Target: isopentenyl-diphosphate delta-isomerase from an archaeon (the sequence may be one domain of it): MRCSLIIPVADGGKFLFSRRAKDKLPFPGTWVCAVGGKVEEGESFEDAARREMREEVGIEMPLRKVCSFEYNVEFNAVFTIFTTDAPLPNELKLDPSEVQYVKAFSLAEMKEMIKESPDDFAPTFRVALKEFEKNL

Starting binder, a 78-residue minibinder: QEVEFKNPRLSRAFNRLRRELEESGGDKAAALRRFIEKLSALIRAAEKLNDPDIKDDLDFLRQVALSFRFIARRAAAQ

In silico complex, binder last:
Amino acid sequence: MRCSLIIPVADGGKFLFSRRAKDKLPFPGTWVCAVGGKVEEGESFEDAARREMREEVGIEMPLRKVCSFEYNVEFNAVFTIFTTDAPLPNELKLDPSEVQYVKAFSLAEMKEMIKESPDDFAPTFRVALKEFEKNL
Amino acid sequence: QEVEFKNPRLSRAFNRLRRELEESGGDKAAALRRFIEKLSALIRAAEKLNDPDIKDDLDFLRQVALSFRFIARRAAAQ
């Protein structure tokens, strides 16, 4: 399985994350990268990232690859993480079947939230956050 | 919402398990444990097929199983 993840920059040295819809599988109601999804057959990681940005937040803008990593624990996947060079526009078109809301945090704030409420985060997100920070 | 897999038997089996969990009354922790047990059995049965065409279906089911183990752990702590 191949997935593209997008962690856009936000103001003040922060990054944008989303809270998954309460009934959206897998990992309902958890914190995740602001945008993301499965890379489809015939699609590159880059093409999937652009598609997911349009579908989930209604935005088309340049993306920059930060890193790729493998996850081979409970299941097998390859993740590629992208970011932006500028914040997203203030008004986003969110699909409520996918996302409850988006919010900006610093990486330090996010790490503290993981310590306080670890069950609000999937193990895959915790790995992704570490890889993202390491490769910024 | 119902999940659609490439294998329609997996779709029907998984969505049946979801409905059973949603429709369960009484002890939520017991319902979660039963759901996780049946989902694990479904995953093992699908693995025995040795069918490369359902690899993505299996990876998604394994992600769902992981997410519900997190939910069950939190429920048991309360």
């Amino acid at each position: 399985m191949r997935c593209s993840l997008i962690i856009p920059v936000a103001d003040g040295g922060k990054f944008l994350f989303s809270r998954r819809a309460k009934d959206k599988l897998p990992f309902p109601g958890t914190w995740v990268c602001a945008v993301g999804g499965k890379v489809e057959e015939g699609e590159s990681f880059e093409d999937a990232a652009r598609r997911e940005m349009r579908e989930e937040v209604g935005i088309e803008m340049p993306l920059r690859k930060v890193c790729s990593f493998e996850y081979n624990v409970e299941f097998n996947a390859v993740f590629t993480i992208f970011t932006t060079d500028a914040p997203l526009p203030n008004e986003l078109k969110l699909d409520p079947s996918e996302v409850q809301y988006v919010k900006a945090f610093s990486l330090a704030e996010m790490k503290e939230m993981i310590k306080e409420s670890p069950d609000d985060f999937a193990p895959t997100f915790r790995v992704a956050l570490k890889e993202f920070e390491k490769n910024l | 919402q119902e999940v659609e897999f490439k294998n329609p038997r997996l779709s029907r089996a998984f969505n049946r398990l979801r409905r059973e969990l949603e429709e369960s009354g009484g002890d939520k922790a017991a319902a979660l444990r039963r759901f996780i047990e049946k989902l694990s059995a479904l995953i093992r049965a699908a693995e025995k097929l040795n069918d490369p065409d359902i690899k993505d279906d299996l990876d998604f089911l394994r992600q769902v199983a992981l997410s519900f183990r997190f939910i069950a752990r939190r429920a048991a702590a309360q």

Structures and outcomes alike are computed here: a structure prediction model's reading of the interface, not a lab assay, decides how each mutant fares.

## L66D + F70L

Both swaps sit on the binder's third helix. In the starting design, L66 lies against the target's F27, E74 and P123, while F70 covers D119 and P123. Carrying L66D + F70L, the binder is predicted to bind worse than the running best, which remains the starting design. The new side chains have no reliably modelled position. A likely factor is that D66 puts a negative charge beside E74, also negative, though F70L may share the blame.

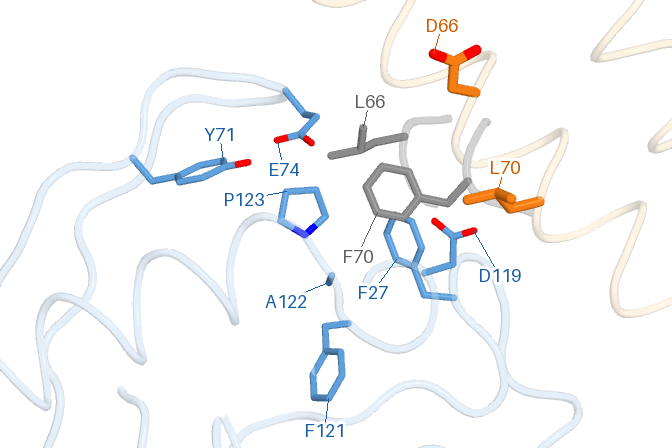
L66D and F70L near the target's F27, E74, D119 and P123, with the old side chains in gray, the new in orange and the target's residues in blue. Throughout, dashed lines are the polar contacts of just the one model drawn; the description keeps to bonds found in a majority of the models.

## F14S

F14, on the binder's first helix, rests on the target's L25. Serine is much smaller and polar. Against the running best, F14S likely ties on binding, so the starting design stays. S14 has no steady contact with the target, and the binder's R18 also lets go of L25. Meanwhile D59 gains a side-chain H-bond to the backbone of N76, and S67 reaches P26. Perhaps those gains offset the loss.

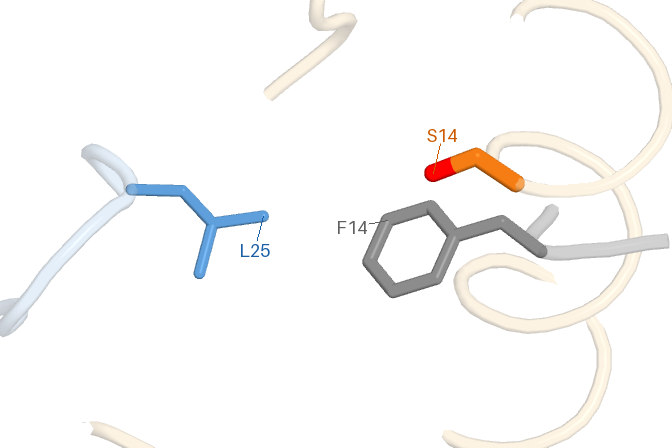
F14S beside the target's L25.

## D59M + R73P

Two more helix 3 positions change. D59 packs on the target's F75, and R73 forms a salt bridge with D119. Scored D59M + R73P. Verdict: a predicted loss, and the starting design carries on. Neither new side chain is placed with confidence. Proline fits poorly inside a helix and cannot replace arginine's charge, so R73P is a plausible culprit, but the pair leaves D59M's share unknown.

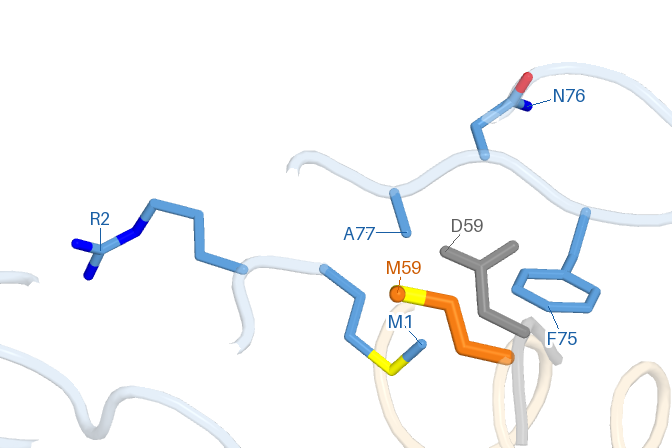
D59M, laid onto the earlier design's pose, near the target's M1, F75 and N76.

## L66P + R73K

L66 again starts out against F27, E74 and P123, with R73 paired to D119. Lysine keeps the positive charge at 73; proline is the more drastic swap. Carrying L66P + R73K, the binder is predicted to bind worse than the running best, still the starting design. The model gives no dependable contacts for either new residue. Proline's poor fit within a helix is the likelier problem, though the two effects aren't separated.

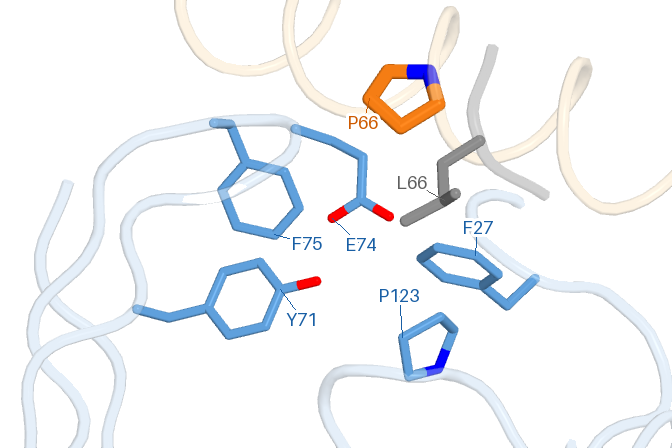
L66P near the target's F27, E74, F75 and P123.

## V3T + L66R

V3, in a loop near the start of the chain, makes only marginal contact with the target's L25. L66 has its fuller set of F27, E74 and P123. Against the running best, V3T + L66R likely loses on binding, and the starting design is kept. Neither replacement settles into a trustworthy pose. Arginine could in principle pair with E74, but it would also bring a charge up against nonpolar F27 and P123, which may be the cost.

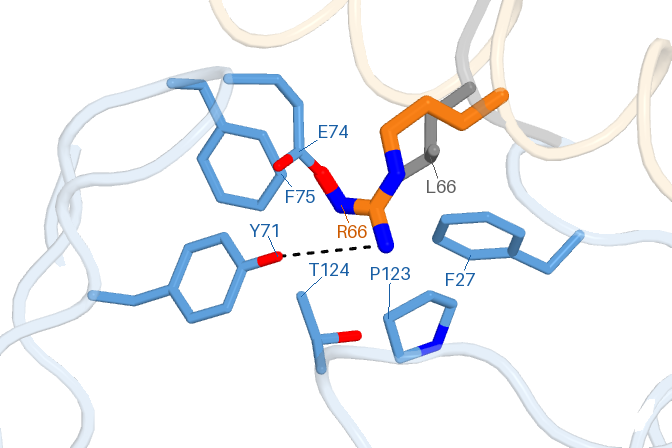
L66R near the target's F27, E74, F75 and P123.

## V64A + L66I

These swaps are gentler. V64, on helix 3, touches the target's L25, and L66 covers F27, E74 and P123. All the residues involved, old and new, are nonpolar. Scored V64A + L66I. Verdict: a predicted loss, with no change to the running best. No reliable new contacts are modelled, so the structure doesn't explain the result. Alanine's smaller size may leave L25 less well covered.

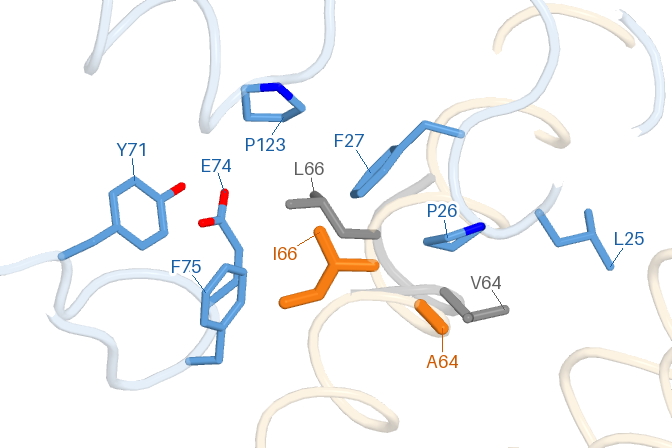
V64A and L66I near the target's L25, F27, E74 and P123.

## R62Y + S67L

R62 lies along the target's E74, and S67 is a small residue against F27. Both are on helix 3. Carrying R62Y + S67L, the binder is predicted to bind worse than the running best, so the starting design stands. Again, neither new side chain has a confident position. R62Y removes a positive charge near negative E74, one possible cost, but S67L could matter as much.

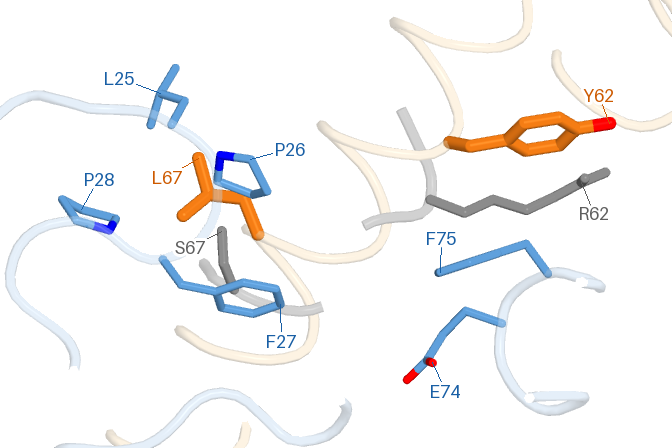
R62Y and S67L near the target's P26, F27, E74 and F75.

## F70Y + R74K

F70 packs against the target's D119 and P123. R74, close to the end of helix 3, touches D119 and forms a salt bridge with D120. Against the running best, F70Y + R74K likely ties on binding, and the starting design remains. The new contacts can't be read reliably, but the chemistry offers a reason: tyrosine keeps an aromatic ring at 70, and lysine keeps a positive charge at 74.

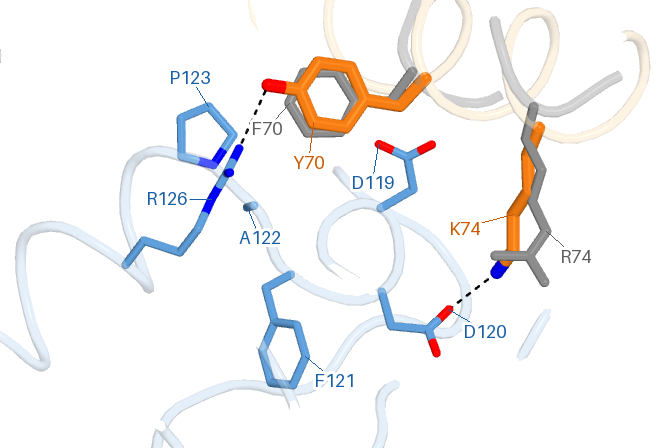
F70Y and R74K near the target's D119, D120, F121 and P123.

## Q63M

Q63, in the middle of helix 3, packs on the target's P26, F27 and F75. Methionine is similar in length but nonpolar. Scored Q63M. Verdict: a large predicted gain, making this mutant the new running best. M63 touches M1, P26 and F75. Nearby, D59 moves from F75 to M1 and gains a side-chain H-bond to the backbone of N76, while F14 and R18 lose L25. The likely reason is that a nonpolar side chain suits these mostly nonpolar neighbors better than glutamine's amide.

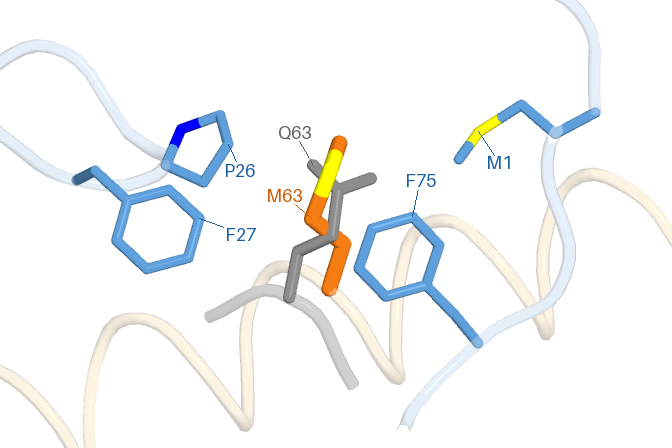
Q63M near the target's M1, P26, F27 and F75.

## D59N + F70H

In the Q63M design, D59 touches M1 and N76 and H-bonds to the backbone of N76. F70 covers F27, D119, F121, A122 and P123. Carrying D59N + F70H, the binder is predicted to bind better than the running best and takes its place. N59 keeps the H-bond and the N76 contact. H70 holds on to F27 and D119, and its side chain H-bonds to the backbone of D119 and F121. Histidine's mix of ring and polar atoms plausibly helps, though D59N may contribute too.

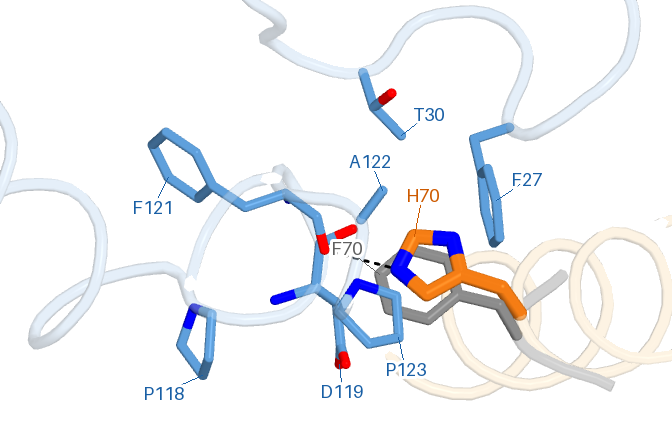
F70H near the target's F27, D119, F121 and P123.

## H70R

Now the new histidine is tested alone. H70 packs on F27 and D119 and H-bonds to the backbone of D119 and F121. Against the running best, H70R likely loses on binding by a wide margin, so H70 stays. R70 keeps both backbone H-bonds but loses the packing on F27 and D119. That suggests the H-bonds aren't enough without the ring's packing.

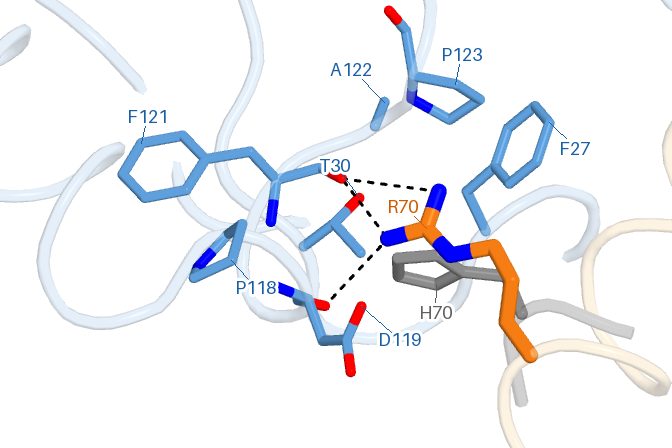
H70R near the target's F27, D119, F121 and P123.

## S67M

S67 packs on the target's P26 and F27, and its side chain H-bonds to the backbone of F27. Methionine is larger and has no polar group to match. Scored S67M. Verdict: a large predicted loss, and S67 is retained. M67 touches L25 and P26 but gives up F27 entirely, and F68 loses its hold on L25. The missing H-bond is a likely part of the cost.

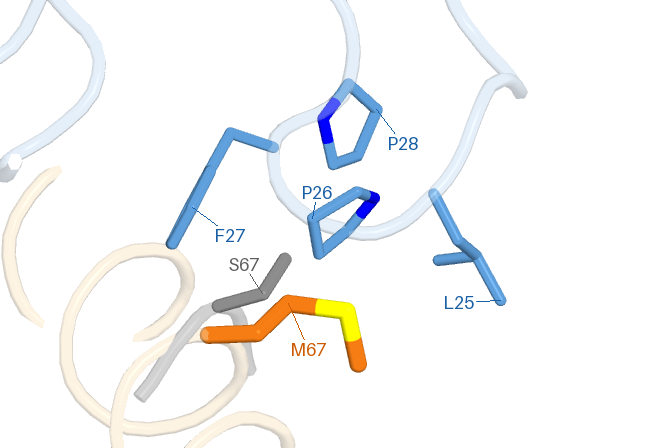
S67M near the target's L25, P26, F27 and P28.

## H70A

Position 70 comes up again, this time cut down to a methyl group. The starting point is the same H70, with its packing on F27 and D119 and its two backbone H-bonds. Carrying H70A, the binder is predicted to bind far worse than the running best, which is unchanged. A70 touches only D119. It has neither a ring for F27 nor a polar group for the backbone, which probably explains the drop.

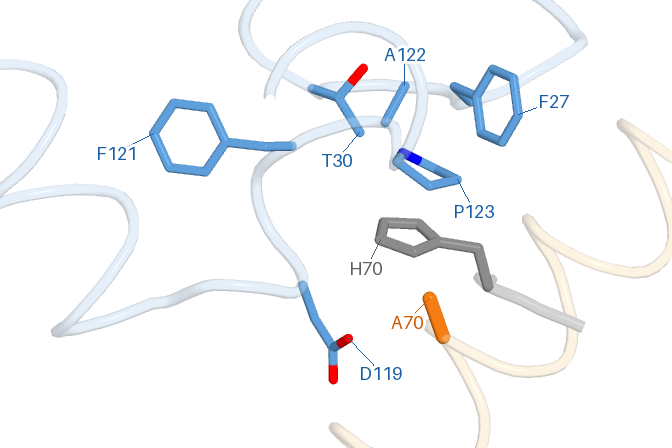
H70A near the target's F27, D119, F121 and P123.

## L66A + R73Y

In the running best, L66 packs on F27, E74 and F75, and R73 both touches D119 and forms a salt bridge with it. Against the running best, L66A + R73Y likely loses on binding, so neither swap is kept. A66 reaches only E74, and Y73 still touches D119 but without the salt bridge. Lost nonpolar cover at 66 is a reasonable explanation, with the lost charge at 73 a possible second.

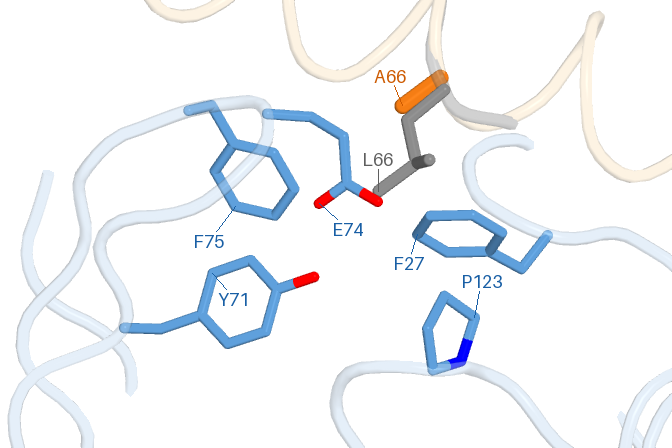
L66A near the target's F27, E74, F75 and P123.

## V64Y + L66F

Both swaps add an aromatic ring. V64 has no steady contact with the target in the running best, while L66 covers F27, E74 and F75. Scored V64Y + L66F. Verdict: a predicted gain, and this mutant becomes the running best. Y64 now packs on L25, and F66 keeps all three of leucine's contacts and adds P123. Wider nonpolar cover is the probable reason, though the two swaps can't be credited separately.

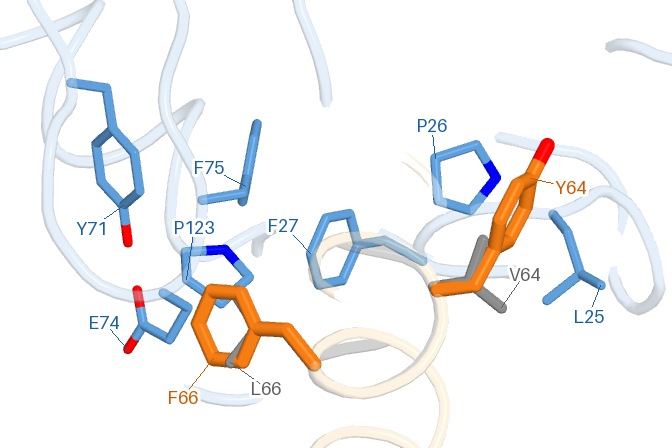
V64Y and L66F near the target's L25, F27, F75 and P123.

## R18Y

R18, on helix 1, makes only slight contact with the target's L25. Carrying R18Y, the binder is predicted to bind like the running best, which is kept. Y18 does pack on L25, so a contact is gained without a clear benefit. Y64 and F68 already cover L25, which may leave little to add.

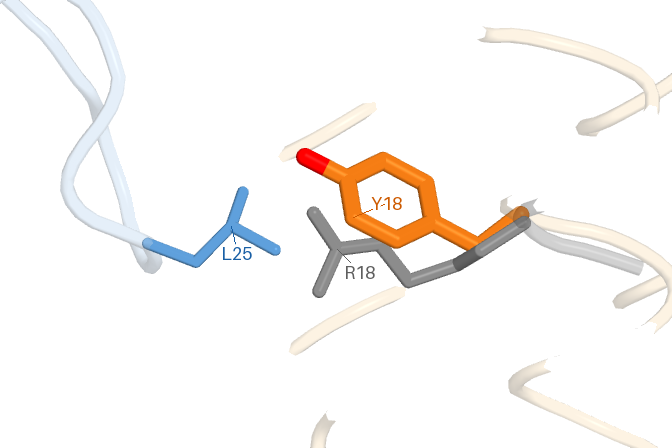
R18Y beside the target's L25.

## R18Y + I54L

The same tyrosine returns with a second swap at I54, a loop residue that has no steady contact with the target. Against the running best, R18Y + I54L likely ties on binding, and the running best holds. Y18 again packs on L25, while L54 touches nothing steadily. Exchanging one nonpolar residue for another of equal size, away from the interface, would be expected to change little.

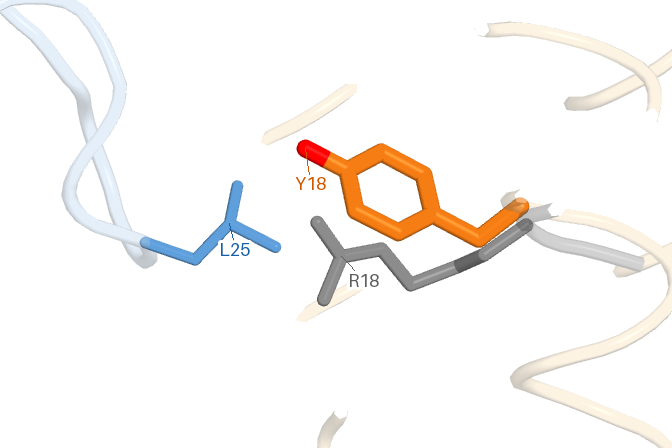
R18Y, from the mutant that also carries I54L, beside the target's L25.

## F68Q + R69H

F68, on helix 3, packs on the target's L25, and its neighbor R69 sits at the edge of E74's reach. Scored F68Q + R69H. Verdict: a predicted loss, so both original residues stay. Q68 has only a faint contact with L25, H69 has none that lasts, and F60 drops M1 and K38. Replacing a ring with a polar amide beside nonpolar L25 is the likely weakness, though R69H isn't ruled out.

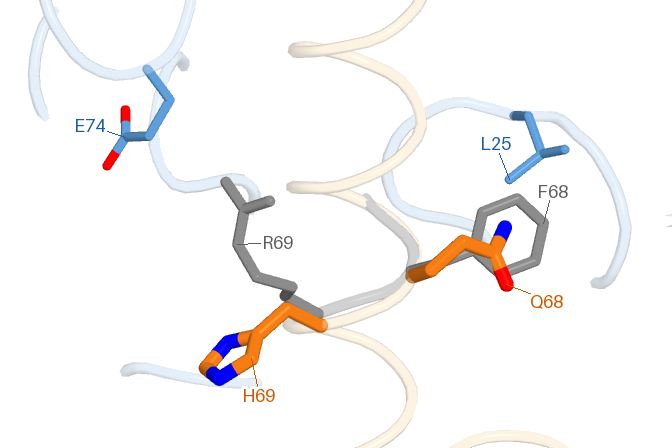
F68Q and R69H near the target's L25 and E74.

## The best design

The overall best is the V64Y + L66F mutant, which also carries Q63M, D59N and F70H. It is predicted to bind far better than the starting design.

Final binder: QEVEFKNPRLSRAFNRLRRELEESGGDKAAALRRFIEKLSALIRAAEKLNDPDIKDDLNFLRMYAFSFRHIARRAAAQ

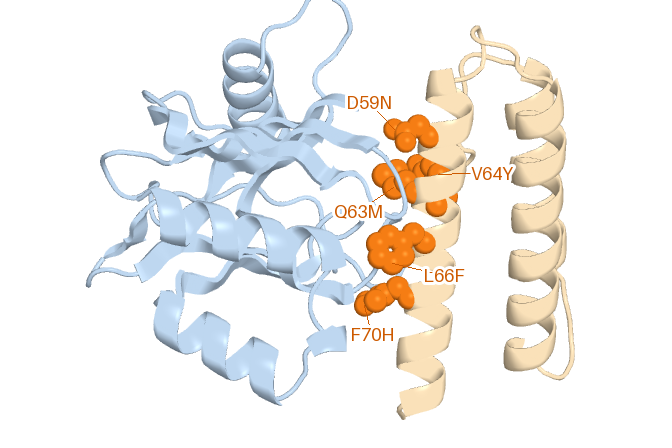
The whole final complex, with the target in pale blue, the binder in pale orange and the side chains that differ from the start as orange spheres.

## What this target wants

The predictions favor a binder that puts one face of its third helix against the target, with a nonpolar center and polar contacts toward the end.

At the center, position 63 favors a nonpolar side chain such as methionine against M1, P26 and F75. Position 66 favors a large nonpolar one: phenylalanine came with a gain, while aspartate, arginine, proline, isoleucine and alanine all came with losses, though always alongside another swap. An aromatic at 64 looks useful for covering L25, and F68 seems worth keeping for the same reason.

Position 67 should stay small and polar, since serine fits beside F27 and H-bonds to its backbone. Methionine there is predicted to be costly, and leucine also lost as part of a pair.

Position 70 favors a ring that can also H-bond near D119. Arginine and alanine each fell far behind histidine. Positive charges at 73 and 74 suit D119 and D120, although the evidence at 73 comes only from paired swaps, and lysine appears tolerable at 74. At 59, asparagine keeps the H-bond to N76's backbone, but its own benefit was never isolated.

Helix 1 matters less in these predictions: changes at 14 and 18 made little difference. The main things to avoid are proline within helix 3, charge or lost bulk at 66, extra bulk at 67, and losing the ring at 70.